Interviewer: How does a binder grip a site that combines a strand's backbone hydrogen-bonding groups, a partly nonpolar helix face and nearby charged side chains? That is the problem posed by this bacterial BolA family transcriptional regulator.

The target sequence is: MDRVKWIETTLRRALAPSHLAVEDESEKHAGHAGAAAGGGHFRVLIVSESFRGQAPVARHSAVYAALGTAMKSEIHALALRTLTQEEWERNPRGA

The starting minibinder is: SRLLRELKILAKAFVKVVPGALADASRSKEDPNVYILLVLFPKKEPGEYLQFFFRIRSKKILDKVYKALKNAGVMSKEELKKIKEVIEKIKASN

Designer: The binder lays its third strand alongside target residues Glu74 to Leu80, while side chains from its sheet meet the target helix spanning Pro56 to Tyr64. All structures here are computer models, and the binding effects are predicted from them, not measured. Each candidate mutates the baseline, meaning the best binder so far.

Interviewer: Binder Phe53 rests against target Tyr64 and pairs backbones with target His76. Is binding up, down or flat after p.Phe53Val?

Designer: Up, in the prediction, so this becomes the baseline. Valine keeps both contacts. Binder Pro46 and Gln51 gain hydrogen bonds to target Arg81 and His60 respectively, although binder Leu38 leaves His60. The smaller side chain may let the sheet settle differently.

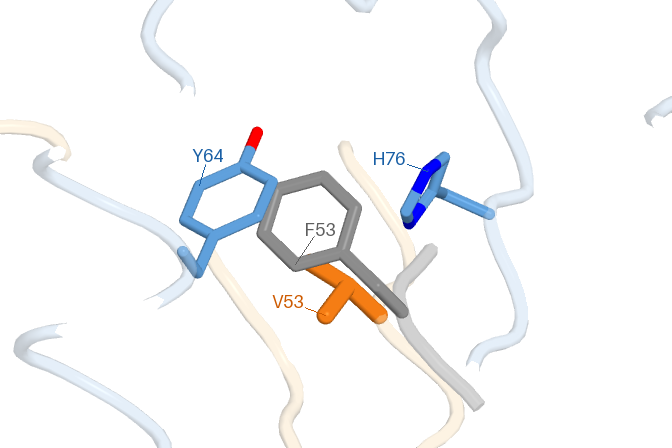
The p.Phe53Val site with target Tyr64 and His76, showing the old side chain in gray, the new in orange and target residues in blue. The close-ups each come from a single predicted structure, whose polar contacts are dashed; the text counts only contacts that most of the models share.

Interviewer: Binder Tyr49 touches target Pro56 and His60 and pairs with Leu80, while binder Phe54 meets target Ile75. Is p.Tyr49Met + p.Phe54Trp enhancing, neutral or detrimental?

Designer: Strongly detrimental to predicted affinity. The binder cannot be placed reliably, so there are no new contacts to interpret, and neither mutation can be blamed alone.

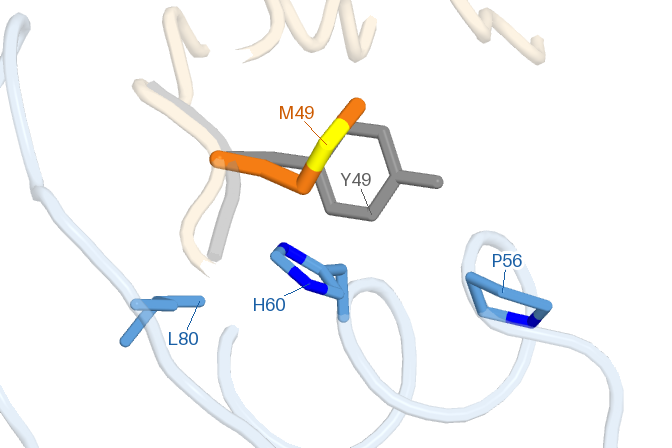
The p.Tyr49Met site with target Pro56, His60 and Leu80.

Interviewer: Binder Gln51 hydrogen-bonds to target His60 and Leu78, and binder Arg55 to target Tyr64 and Glu74. Tell me what p.Gln51Thr + p.Arg55Tyr does to affinity.

Designer: It is predicted to lower it. Threonine retains one of two bonds to target His60 and adds contact with Tyr64, but tyrosine lacks arginine's bond to Tyr64. Binder Glu30 and Ile36 also lose packing. These scattered losses may outweigh the gain.

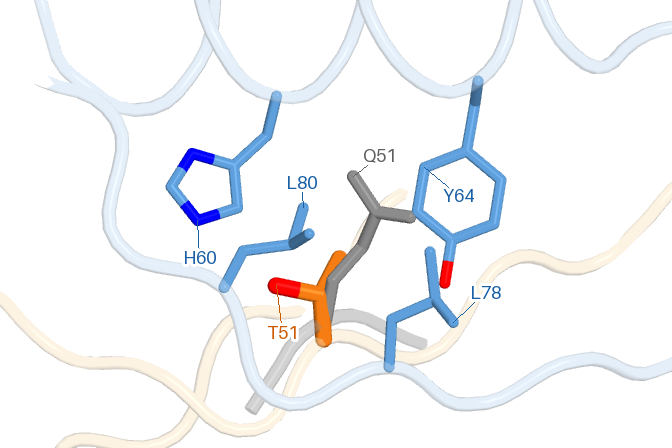
The p.Gln51Thr site with target His60, Tyr64, Leu78 and Leu80.

Interviewer: Binder Leu38, on the second strand, lies against target Ser61. Is p.Leu38Glu an upgrade over the baseline?

Designer: No, it's a large predicted downgrade. Glutamate hydrogen-bonds to target Ser61, but binder Ile36 leaves target Tyr64 and binder Gln51 loses a bond to target His60. The new bonds probably fail to repay the cost of stripping water from a charged group.

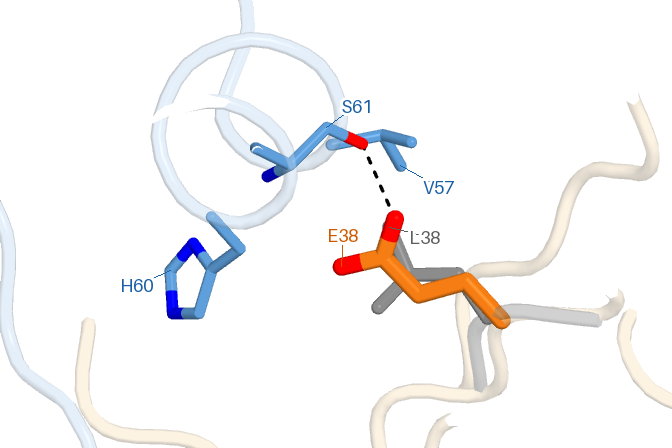
The p.Leu38Glu site with target Val57, His60 and Ser61.

Interviewer: Could p.Leu38Val, at that same contact with target Ser61, weaken the interaction?

Designer: Yes, it is expected to weaken it greatly. Valine only grazes Ser61, binder Gln51 again loses a bond to target His60, and binder Arg55 loses packing against target Glu74. Being nonpolar seems insufficient here without leucine's reach and shape.

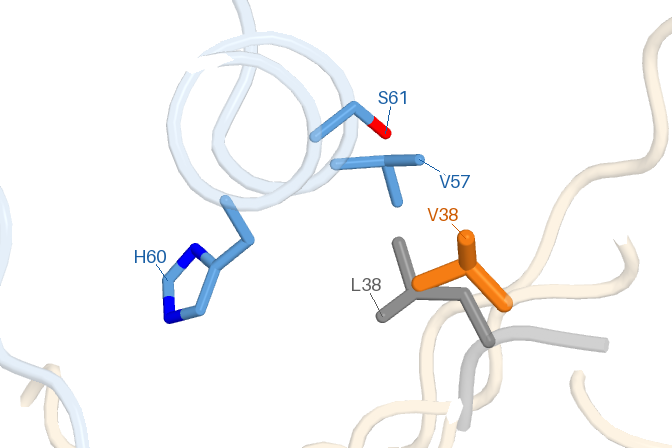
The p.Leu38Val site with target Val57, His60 and Ser61.

Interviewer: Binder Gln51 bonds to target His60, and binder Val53 touches target Tyr64. Does p.Gln51Ile + p.Val53Arg hurt binding?

Designer: Yes, it hurts predicted binding badly. Isoleucine contacts target His60, Tyr64 and Leu80, but its side chain cannot hydrogen-bond. Arginine reaches target Met71, while binder Ile36 and Arg55 lose their hold on target Tyr64. Lost polar bonds and crowding could both contribute.

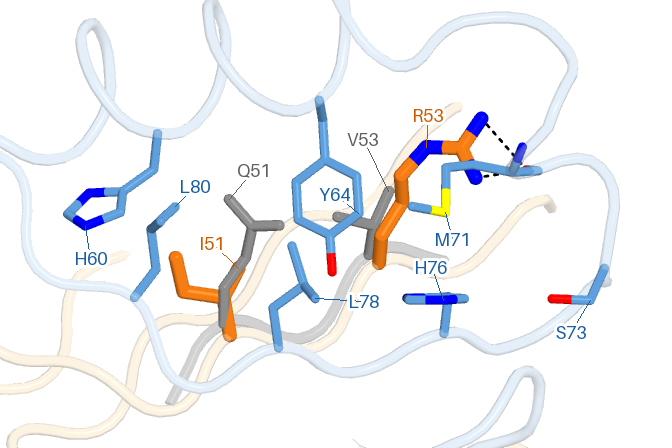
The p.Gln51Ile + p.Val53Arg sites with target His60, Tyr64, Met71 and Leu80.

Interviewer: Binder Ile36, on the second strand, leans on target Tyr64. Up, down or flat after p.Ile36Ser?

Designer: Computed binding goes down. Serine hardly reaches the ring, and the hydrogen bonds from binder Arg55 to target Tyr64 and from binder Gln51 to the target His60 side chain disappear. Isoleucine's nonpolar bulk may support this whole cluster.

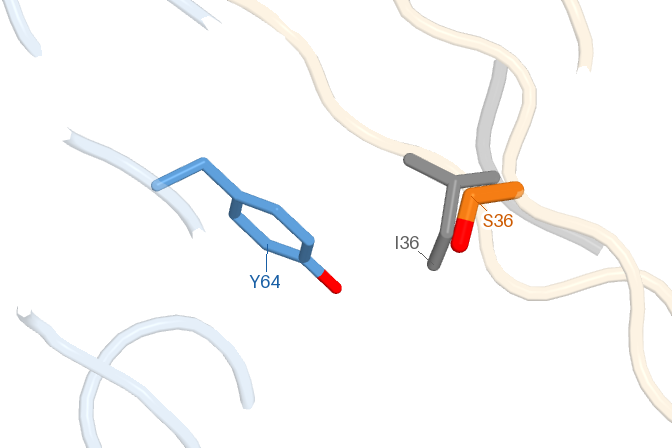
The p.Ile36Ser site with target Tyr64.

Interviewer: Binder Asn71, in the second helix, just brushes target Ala33 and Ala36. How would you classify p.Asn71Ser?

Designer: Neutral in the prediction, so the baseline stays. Serine skims target Ala33 and Ala35, and binder Glu30 leaves target Thr69. Such peripheral contacts probably contribute little.

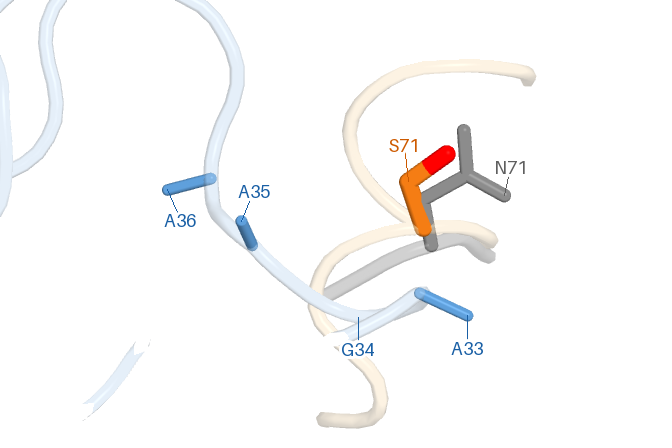
The p.Asn71Ser site with target Ala33, Gly34, Ala35 and Ala36.

Interviewer: Binder Tyr49 covers target Pro56 and His60, and binder Gln51 bonds to that histidine. What does p.Tyr49Val + p.Gln51His do to affinity?

Designer: It lowers predicted affinity sharply. No dependable bound arrangement emerges, so contacts cannot explain the result. Changing two partners of target His60 together may be disruptive.

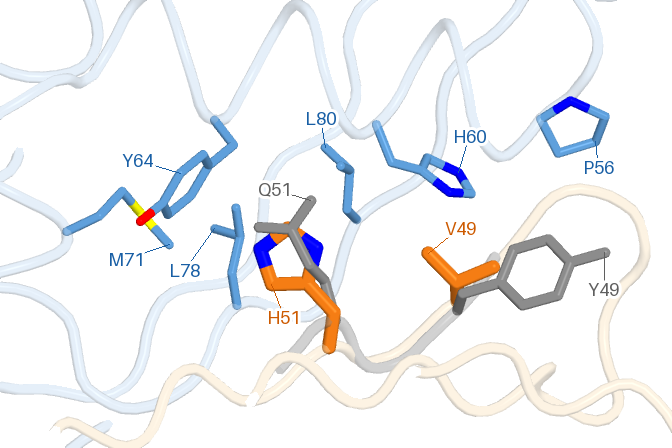
The p.Tyr49Val + p.Gln51His sites with target Pro56, His60, Tyr64 and Leu80.

Interviewer: Binder Leu22, on the first strand, meets target Pro56 and Val57, and binder Val53 meets target Tyr64. Is p.Leu22Asn + p.Val53Leu an upgrade?

Designer: No, it's a steep computed downgrade, and the binder's placement is uncertain. Asparagine may suit the nonpolar patch poorly, or leucine may fit awkwardly, but the effects cannot be separated.

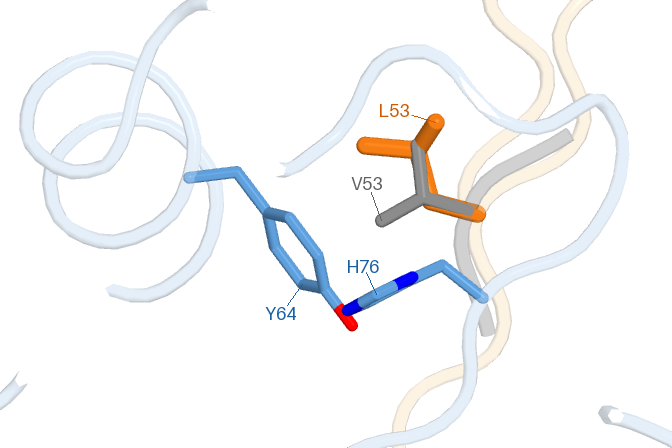
The p.Val53Leu site with target Tyr64 and His76.

Interviewer: Binder Glu45, in a loop, lies along target Arg81 and forms a salt bridge with it. Could p.Glu45Leu weaken the interaction?

Designer: Unlikely; it is predicted to strengthen it, and it joins p.Phe53Val in the baseline. Leucine keeps the packing without the bridge. Binder Lys43 now touches target Ala79, and binder Gly47 pairs backbones with target Thr82, though binder Glu30 leaves target Thr69. Surface salt bridges often yield little in water, so covering arginine's carbon chain and extending the pairing may be worth more.

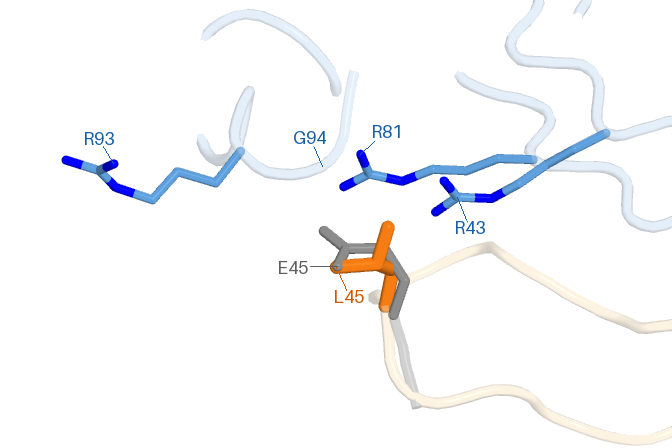
The p.Glu45Leu site with target Arg43, Arg81, Arg93 and Gly94.

Interviewer: Binder Leu50 now touches target Ala79, and binder Gln51 still bonds to target His60 and Leu78. Does p.Leu50His + p.Gln51Ser hurt binding?

Designer: No, it helps predicted binding, and both mutations enter the baseline. Histidine makes only faint contact with target Leu78. Serine hydrogen-bonds to target His60 and Tyr64, touches Leu80 and keeps the strand pairing. Binder Leu38 takes over from Ile36 against target Tyr64, while the recent contacts with target Ala79 and Thr82 go. A small polar residue plausibly fits well here, but threonine made similar contacts in a losing pair, and serine's share is not isolated.

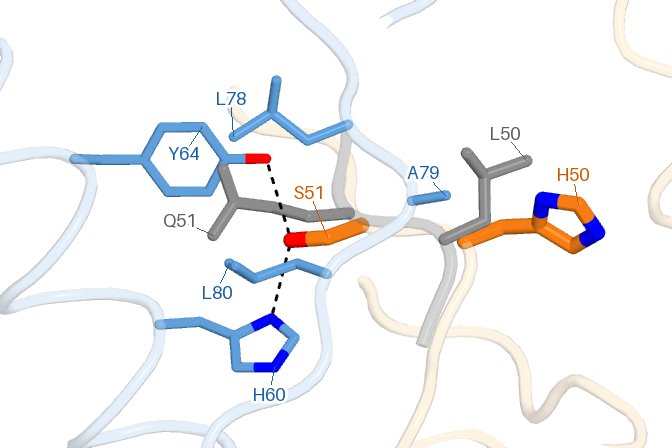
The p.Leu50His + p.Gln51Ser sites with target His60, Tyr64, Leu78, Ala79 and Leu80.

Interviewer: Binder Leu38 now spans target Ser61 and Tyr64. Up, down or flat after p.Leu38Ala?

Designer: Down, as modelled. Alanine scarcely reaches target Val57 and Ser61 and misses Tyr64, and binder Val53 loses packing against target His76. A methyl group probably leaves this space underfilled.

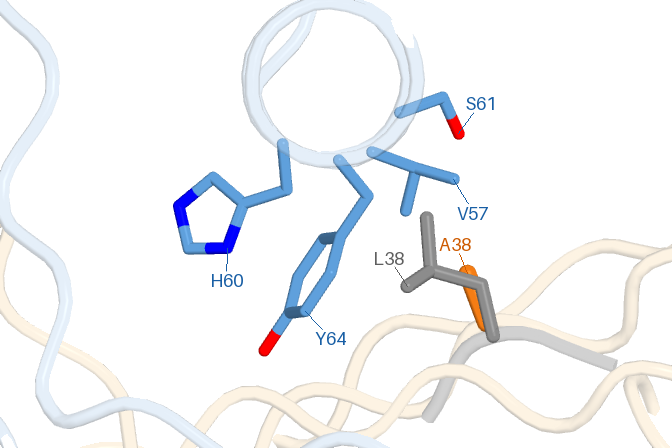
The p.Leu38Ala site with target Val57, His60, Ser61 and Tyr64.

Interviewer: Binder Ser51 links target His60 and Tyr64, and binder Val53 sits against target Tyr64 and His76. Is p.Ser51Tyr + p.Val53Trp enhancing, neutral or detrimental?

Designer: Severely detrimental, by prediction. There is no trustworthy complex to inspect, though two large rings may well crowd the space beside the target helix.

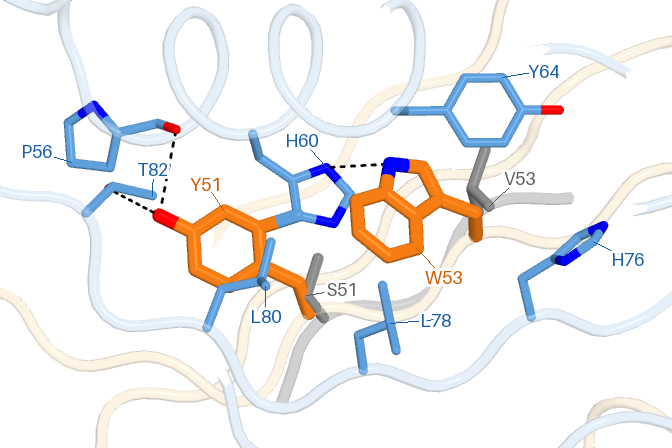
The p.Ser51Tyr + p.Val53Trp sites with target His60, Tyr64, His76 and Leu78.

Interviewer: Binder Tyr49 rests on target Pro56 and His60, and binder Phe52 on target Ala77. Tell me what p.Tyr49Gln + p.Phe52Arg does to affinity.

Designer: It lowers computed affinity greatly. Glutamine keeps the backbone bond to target Leu80 but loses the ring's packing, while arginine still touches target Ala77. Binder Leu45 also leaves target Arg81 and Gly94, and new contacts elsewhere do not compensate. The missing tyrosine ring is a plausible cause, though either mutation could matter.

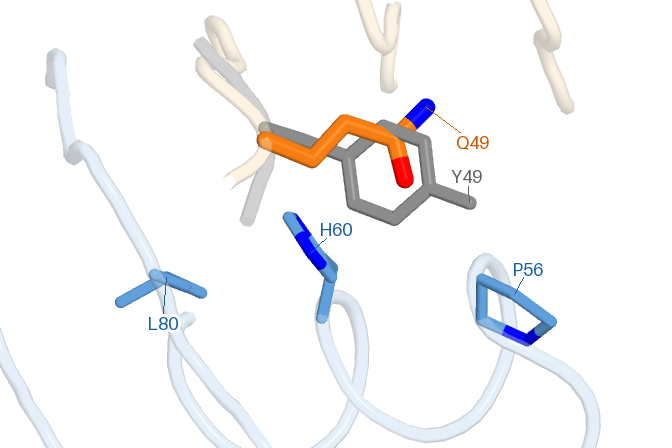
The p.Tyr49Gln site with target Pro56, His60 and Leu80.

Interviewer: Binder Arg55 lies against target Glu74 and bonds to its backbone. Is p.Arg55Asn an upgrade?

Designer: No, it's a predicted sideways move, so arginine stays. Asparagine keeps both contacts and bonds to the backbone of target Ser73, while binder Lys64 gains a salt bridge with target Glu74. The backbone pairing may matter more than these additions.

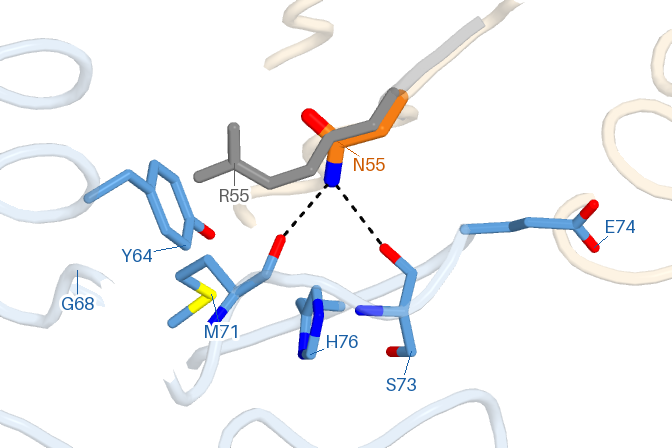
The p.Arg55Asn site with target Tyr64, Ser73 and Glu74.

Interviewer: Binder Glu48 forms a salt bridge with target Arg43 and touches Arg81, while binder Phe54 meets target Ile75. Could p.Glu48Lys + p.Phe54Leu weaken the interaction?

Designer: Yes, it is expected to weaken it. Lysine bonds to the backbone of target Ala95 but puts a positive charge beside target Arg43. Leucine still touches target Ile75. Trading attraction for repulsion is a likely cause, although losing the phenyl ring may also count.

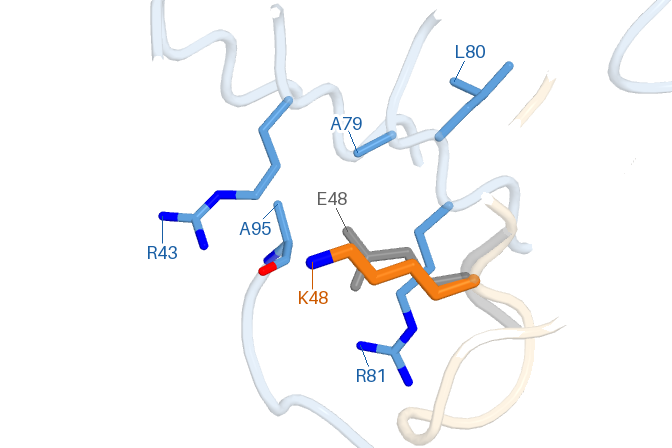
The p.Glu48Lys site with target Arg43, Arg81 and Ala95.

Interviewer: Which design comes out best overall?

Designer: The one carrying p.Glu45Leu + p.Leu50His + p.Gln51Ser + p.Phe53Val. It is predicted to bind far better than the starting design, and its interface is modelled with confidence.

Its sequence is: SRLLRELKILAKAFVKVVPGALADASRSKEDPNVYILLVLFPKKLPGEYHSFVFRIRSKKILDKVYKALKNAGVMSKEELKKIKEVIEKIKASN

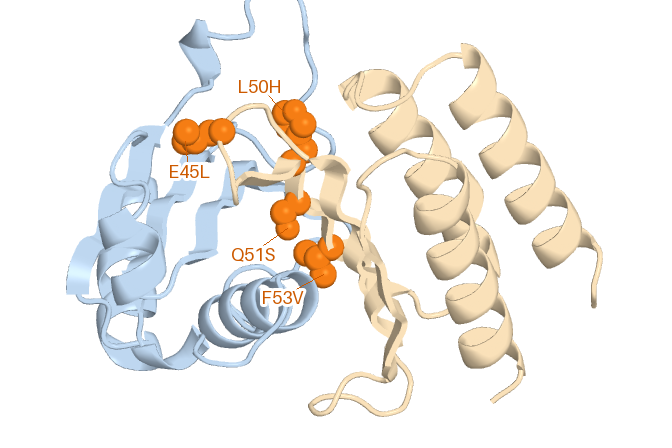
The final complex, with the target in pale blue, the binder in pale orange and side chains that differ from the start as orange spheres.

Interviewer: What does this target want from a binder?

Designer: The predictions favor a paired strand, with binder positions 49, 51, 53 and 55 bonding to the backbones of target Leu80, Leu78, His76 and Glu74. Facing target His60 and Tyr64, they favor a compact valine at binder position 53 and a small hydrogen-bonding serine at 51, the latter seen alongside His50.

Around that core, they favor nonpolar side chains on the binder: Leu38 against the target helix, Leu45 along target Arg81, and isoleucine over serine at 36, at least while it contacts target Tyr64. Binder Tyr49, Leu22, Phe52, Phe54 and the acidic Glu48 also look worth keeping, though that evidence comes from paired mutations.

They disfavor shortening or charging binder Leu38 and, less certainly, adding bulk at 51 and 53, removing the ring at 49, or placing a positive charge at 48 beside target Arg43.